The target is high mobility group protein dsp1 from Anaeramoeba ignava, possibly a single domain of it, and the binder is a 126-residue nanobody. Numbering is sequential along each chain, not by an antibody scheme.

Target sequence: MSSSSNQKNLQKPKRPLSAFLIFCRENRETIKQQNPNMKMSELTKQLAEIWKSLTDEEKQIYQDQAQQLKNEYEIALRDYENQNN

Starting nanobody: QVQLQESGGGLVQAGGSLRLSCAASGSILSINSVGWYRQAPGKEREFVAGILESGYTLYADSVKGRFTISRDNAKNTVYLQMNSLKPEDTAVYYCAVVLPGRRLLKRIYNGDADYWGQGTQVTVSS

A model of the two together, with the target as the first chain:
């Protein structure tokens, strides 16, 4: 007879954002506010161009955040995969 | 200990040109983002132009095509070339340094800078 107590119902965690996507999330509204008539395709192109221009030091902040999200994702994924084992 | 000094301001007729300079000791202008900002009487300080450490440039819509920001790393100096000046460009102009970190572009556009110069007056007569 199985025990019904303590059964977990964890949801599968969402894939973590990349460093570039974190950069876009943090900067999209700012660039749009400075360029209110810019089309979405042009906004995306400008974000990508700026990202490619950043130095390693400037990128490091976003890379550290992406690594933290990846670490959290890996823990959550392990817990999800183990919940009924 | 960081000292930024703007120069090159003055009185100019509409349609004229000026070049502003921002100088500092050491390498602070060559290894960081730098912005130019302006404040007209009775108005809030606003972003004019910025240059990232990489050399990528940013401009306010009101100055695109007329102003050019540039940097000479050997001289630790940032310039703002201002062409086709209009009376609306009259303001005190400031240079400022924005250190690396989160929300770099937002901090540049909003003028959340770490070091500021004293400012130089630009007056454009009609």
């Amino acid at each position: 007879m199985s025990s019904s107590s303590n059964q977990k119902n964890l949801q599968k965690p969402k894939r973590p954002l990349s460093a570039f996507l974190i950069f876009c999330r943090e900067n999209r509204e700012t660039i749009k506010q400075q360029n209110p008539n810019m089309k979405m395709s042009e906004l995306t192109k400008q974000l990508a161009e700026i990202w490619k221009s950043l130095t390693d030091e400037e990128k490091q902040i976003y890379q550290d955040q992406a690594q933290q999200l990846k670490n959290e994702y890996e823990i959550a994924l392990r817990d999800y995969e183990n919940q009924n084992n | 200990q960081v000292q930024l000094q703007e120069s090159g301001g003055g009185l100019v007729q509409a349609g004229g040109s000026l070049r502003l300079s921002c100088a500092a000791s050491g390498s602070i202008l060559s290894i960081n983002s730098v912005g130019w900002y302006r404040q007209a009487p009775g108005k809030e300080r606003e972003f004019v132009a910025g240059i990232l450490e990489s050399g990528y440039t940013l401009y306010a819509d009101s100055v695109k095509g007329r102003f050019t920001i540039s940097r000479d790393n050997a001289k630790n100096t940032v310039y703002l070339q201002m062409n086709s000046l209009k009376p609306e460009d009259t303001a005190v102009y400031y240079c400022a340094v924005v250190l690396p970190g989160r929300r770099l572009l937002k901090r540049i556009y909003n003028g959340d800078a770490d070091y500021w110069g004293q400012g130089t007056q630009v007056t454009v007569s009609s």

The mostly helical target site includes hydrophobic Phe23, Ile31 and Ile50, polar Thr30, Gln34, Ser53 and Thr55, and acidic Glu49, Glu57 and Glu58. All structures and effects on binding are computed, not measured. Each variant is compared with the baseline, the best design up to that point.

## Variant 1

Once S33N (CDR1) and Y56R (CDR2) are introduced, the nanobody becomes a much weaker predicted binder. Tyr56 had packed against target Glu49, Ile50 and Ser53, while Ser33 only grazed target Glu58. No reliable complex emerges, but arginine may replace the aromatic surface poorly.

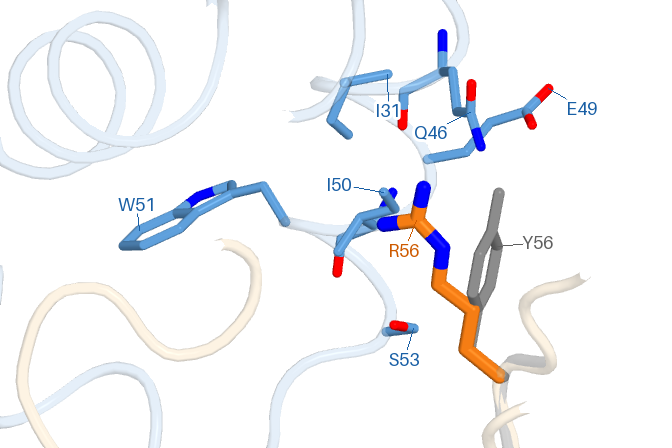
Y56R overlaid on the earlier pose near target Glu49, Ile50 and Ser53, with the old side chain gray, the new orange and target residues blue. These views use one predicted model apiece and draw its polar contacts as dashes; only those that persist from model to model count as bonds in the text.

## Variant 2

Checked computationally, P100W with L105W, both in CDR3, looks like a large downgrade. Pro100 had rested on target Glu57, and Leu105 on target Phe23, Asn27, Ile31 and Ile50. The binding mode becomes uncertain, possibly because tryptophan overfills either position.

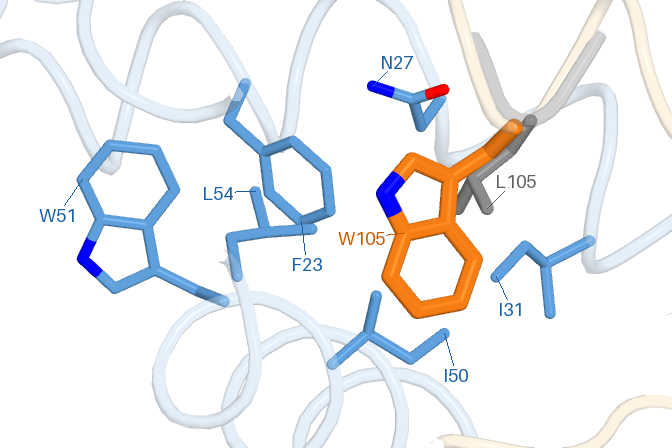
L105W overlaid on the earlier pose near target Phe23, Asn27, Ile31 and Ile50.

## Variant 3

With E53Q (CDR2) and I108L (CDR3) in place, predicted binding rises. Glu53 had sat near the like charges of target Glu57 and Glu58. Neutral Gln53 keeps the hydrogen bond to target Thr55 and adds packing on Glu58, suggesting relieved repulsion. Binder position 108 has no steady contact either way. Both substitutions enter the baseline.

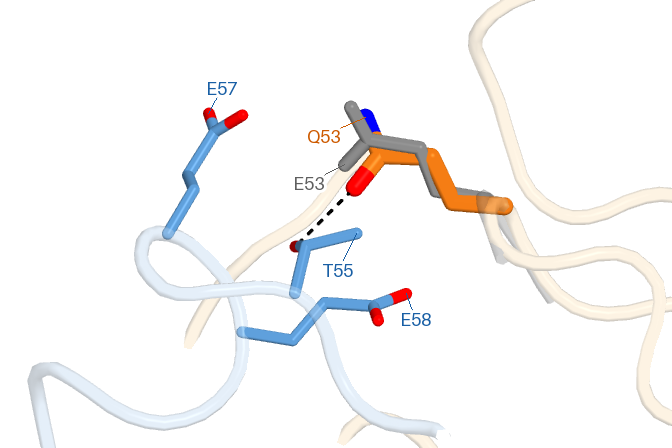
E53Q beside target Thr55, Glu57 and Glu58.

## Variant 4

Once L58Y (CDR2), P100H and G101D (CDR3) are introduced, modelled binding weakens. Tyr58 firms up contact with target Ile50, and His100 extends packing from target Glu57 to Glu58. Asp101, like the glycine, remains peripheral. Binder Tyr109 loses target Ile31, though its charge beside an acidic patch makes Asp101 another suspect.

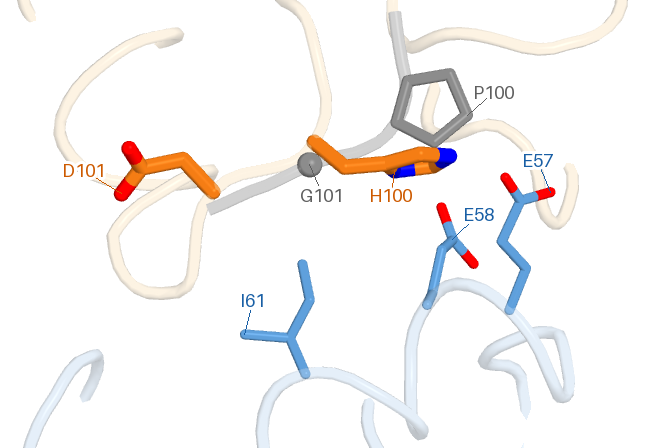
P100H and G101D near target Glu57, Glu58 and Ile61.

## Variant 5

Checked computationally, the CDR2 set L52I, Q53W and S54T looks like a major downgrade. Leu52 had been marginal, whereas Gln53 hydrogen-bonded to target Thr55 and Ser54 to the backbone of target Ser53. No dependable pose results; added bulk and branching may crowd this polar contact.

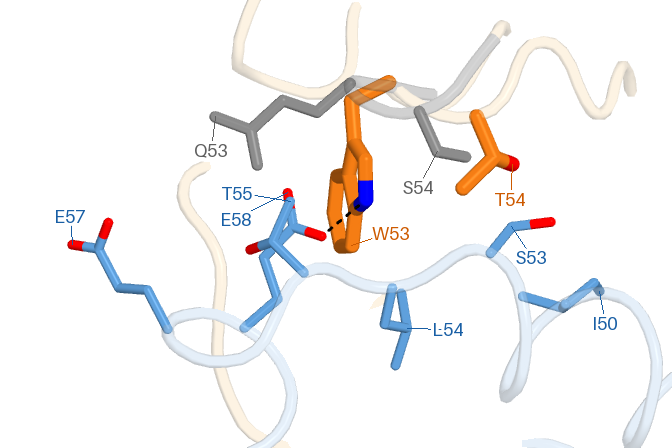
Q53W and S54T near target Ser53, Leu54, Thr55 and Glu58.

## Variant 6

With P100I, R103G and N110T in CDR3, predicted binding rises sharply. Ile100 packs on target Glu57 and Glu58, where proline reached only Glu57, plausibly by covering their nonpolar stems. Gly103 gives up a glancing contact with target Glu26, and binder position 110 still makes no stable contact. All three are carried forward, their individual shares unresolved.

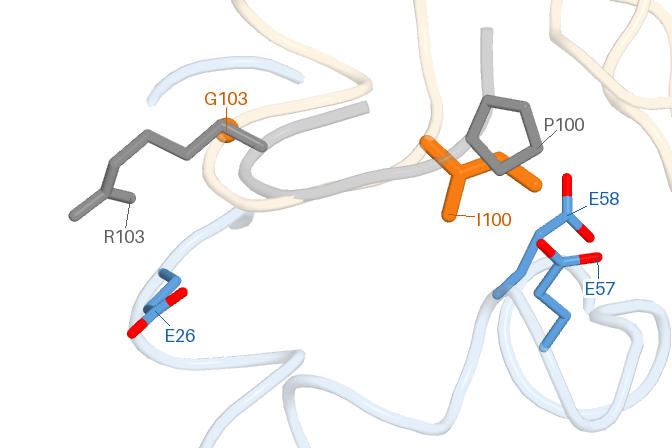
P100I and R103G with target Glu26, Glu57 and Glu58.

## Variant 7

Once Q53L and the reversions I100P and T110N are introduced, the nanobody becomes a far weaker predicted binder. Gln53 had by now been hydrogen-bonding to target Thr55, Glu57 and Glu58; leucine merely packs on Thr55. Pro100 loses the glutamate packing, and Asn110 only brushes target Gln34. Weakened contact with the acidic patch probably explains the loss.

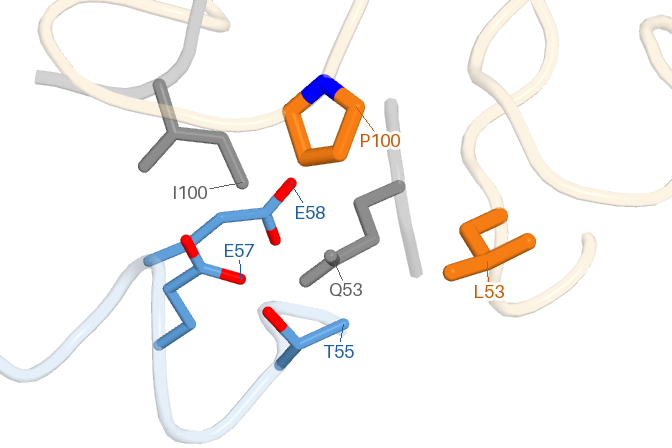
Q53L and I100P beside target Thr55, Glu57 and Glu58.

## Variant 8

Checked computationally, Q53R with S54L and L105W looks like a large downgrade. The substitutions replace Gln53's polar network, Ser54's close fit against target Ser53 and Leu54, and Leu105's hydrophobic packing. The complex cannot be placed reliably, so any benefit of arginine near the glutamates stays hidden.

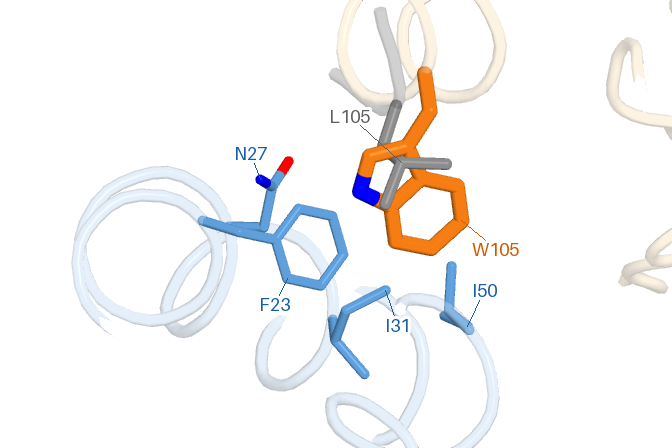
L105W overlaid on the earlier pose among target Phe23, Asn27, Ile31 and Ile50.

## Variant 9

With Y56S and R102H (CDR3) in place, predicted binding falls steeply. Serine removes the ring lying on target Glu49, Ile50 and Ser53, and mostly neutral histidine is unlikely to keep Arg102's salt bridge to target Glu26. Either could explain why no convincing pose is found.

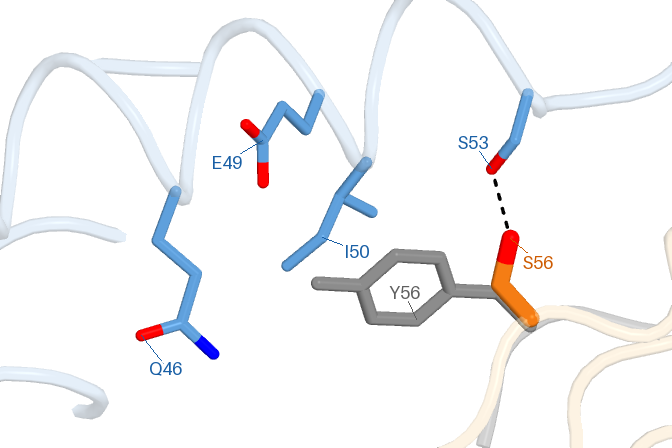
Y56S near target Gln46, Glu49, Ile50 and Ser53.

## Variant 10

Once Y56I, I100Y and L105I are introduced, modelled binding weakens. Ile105 preserves leucine's contacts, and Tyr100 adds a hydrogen bond to the backbone of target Glu57. However, Ile56 retains only target Ser53, and binder Gln53 loses its bonds to target Thr55 and Glu57. These CDR2 losses appear to outweigh the gains.

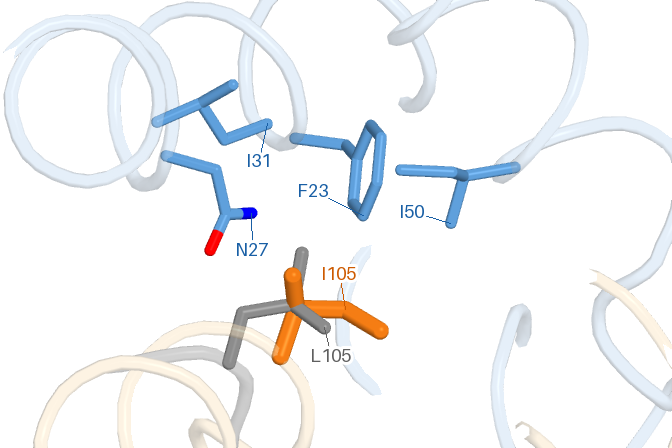
L105I against target Phe23, Asn27, Ile31 and Ile50.

## Variant 11

Checked computationally, S54N with Y109M (CDR3) looks like a downgrade. Met109 keeps tyrosine's packing on target Thr30, Ile31 and Gln34. Asn54 bonds to the backbone of target Ser53 but loses serine's packing, and neighbouring Gln53 loses its hydrogen bonds, suggesting a displaced CDR2.

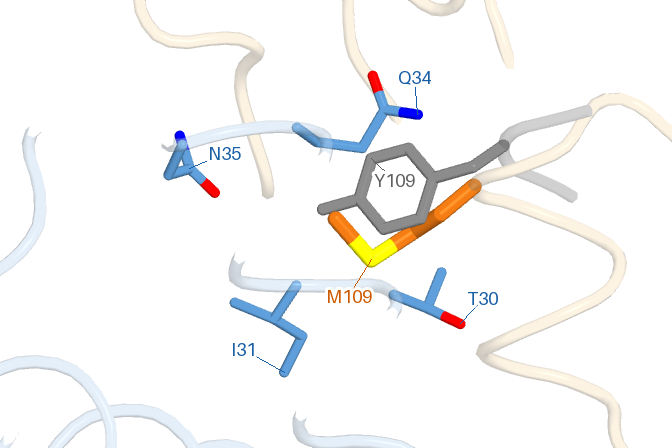
Y109M against target Thr30, Ile31 and Gln34.

## Variant 12

With S33A and L99K (CDR3) in place, predicted binding rises. Ala33 drops a faint contact with target Glu58, and neither Leu99 nor Lys99 touches the target steadily. The contacts do not explain the gain, although positive charge may suit the acidic surface at a distance. Both join the baseline.

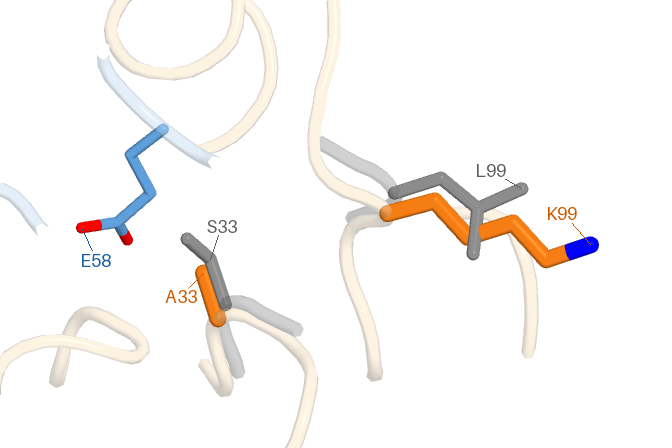
S33A and L99K with target Glu58.

## Variant 13

Once L58W and L105F are introduced, the nanobody becomes a much weaker predicted binder. Trp58 trades a light touch on target Gln46 for packing on Gln34, and Phe105 adds target Thr30 and Ile31. Meanwhile binder Tyr56 loses target Glu49 and Ser53, so the larger rings may push CDR2 out of position.

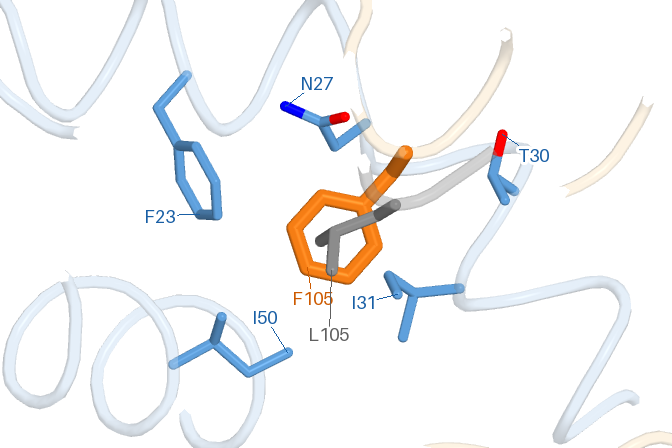
L105F against target Phe23, Asn27, Thr30, Ile31 and Ile50.

## Variant 14

Checked computationally, S54N with K106Q (CDR3) looks like a major downgrade. Gln106 skims target Thr30 as lysine did, but without the charge. Asn54 again bonds to the backbone of target Ser53, while binder Gln53 loses target Glu57 and Glu58. The repeated pattern suggests that asparagine disturbs its neighbour.

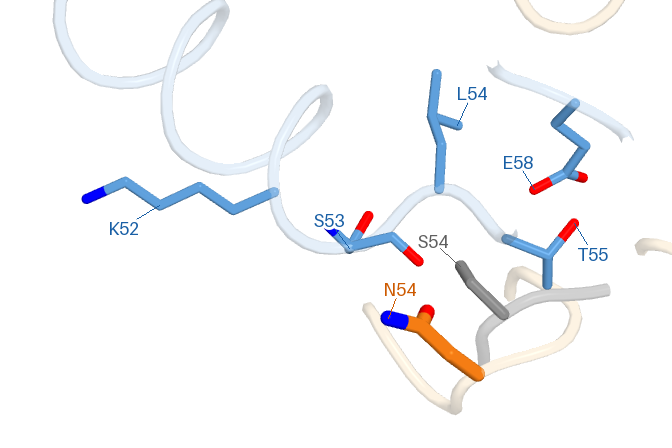
S54N near target Ser53, Leu54, Thr55 and Glu58.

## Variant 15

With I100F and R102Y in place, predicted binding falls sharply. Arg102 is only loosely engaged in this baseline, and Tyr102 gains hydrogen bonds to target Glu26 and Gln65. Yet Phe100 loses target Glu58, and binder Gln53 loses both Glu57 and Glu58. The acidic patch seems to matter more than the new contacts.

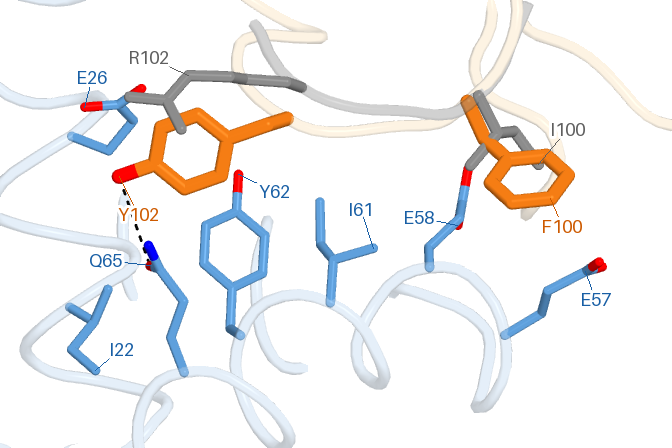
I100F and R102Y near target Glu26, Glu57, Glu58, Ile61 and Gln65.

## Variant 16

Once Q53G and L104I (CDR3) are introduced, modelled binding becomes far weaker. Glycine lacks the amide side chain and merely grazes target Thr55 and Glu58. Ile104 sheds only a marginal contact with target Glu58, making the loss of glutamine the likelier cause.

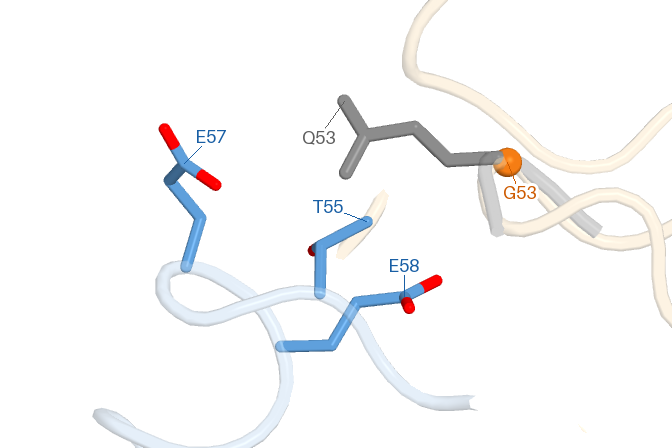
Q53G beside target Thr55, Glu57 and Glu58.

## Variant 17

Checked computationally, I100L with Y109K looks like a large downgrade. Leu100 still packs on both target glutamates, but Lys109 loses tyrosine's packing on target Thr30, Ile31 and Gln34, and binder Tyr56 slips off target Glu49 and Ser53. A charged tip probably suits this uncharged patch poorly.

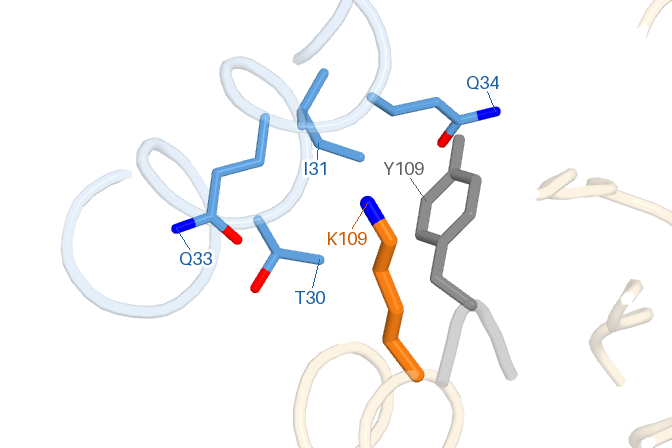
Y109K near target Thr30, Ile31, Gln33 and Gln34.

## Variant 18

With S54Q and I100L in place, predicted binding falls. Gln54 packs on target Thr55 instead of Ser53 and Leu54, and Leu100 holds only target Glu58. Binder Gln53 loses its hydrogen bonds, again suggesting that a larger neighbour dislodges it.

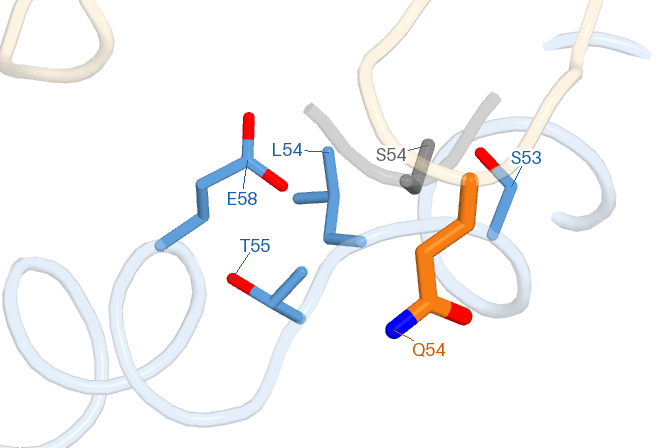
S54Q near target Ser53, Leu54, Thr55 and Glu58.

## Final design

Variant 12 is the best overall, with a confidently modelled interface and much stronger predicted binding than the start. It carries S33A, E53Q, L99K, P100I, R103G, I108L and N110T.

Final sequence: QVQLQESGGGLVQAGGSLRLSCAASGSILSINAVGWYRQAPGKEREFVAGILQSGYTLYADSVKGRFTISRDNAKNTVYLQMNSLKPEDTAVYYCAVVKIGRGLLKRLYTGDADYWGQGTQVTVSS

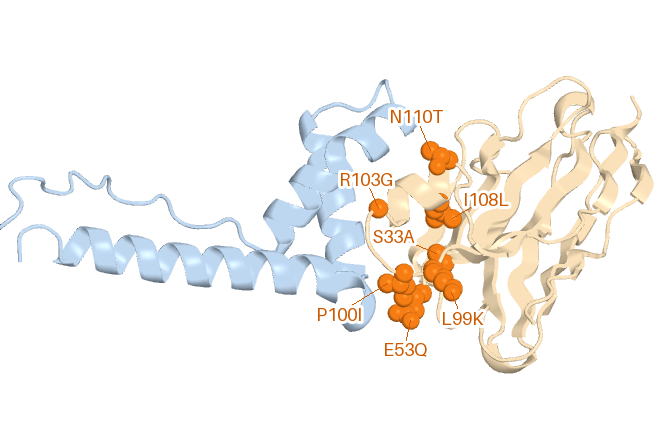
The final complex, with the target pale blue, the binder pale orange and side chains that differ from the start as orange spheres.

## What the target wants

Substitutions were always tested in combination, so each preference is an inference. At target Thr55, Glu57 and Glu58, the predictions favor a neutral hydrogen-bonding side chain, binder Gln53, supported by small Ser54 and aliphatic Ile100. They favor aromatic Tyr56 across target Glu49, Ile50 and Ser53, and medium-sized hydrophobic Leu105 against target Phe23, Asn27 and Ile50. Binder Tyr109 supplies uncharged packing on target Thr30, Ile31 and Gln34, while framework Lys64, never varied, hydrogen-bonds to target Asn35.

The predictions disfavor negative charge near the target glutamates, replacing binder Gln53 or Tyr56, enlarging Ser54, rings at binder positions 100 and 105, and lysine at 109. New contacts elsewhere do not appear to compensate for dislodging CDR2.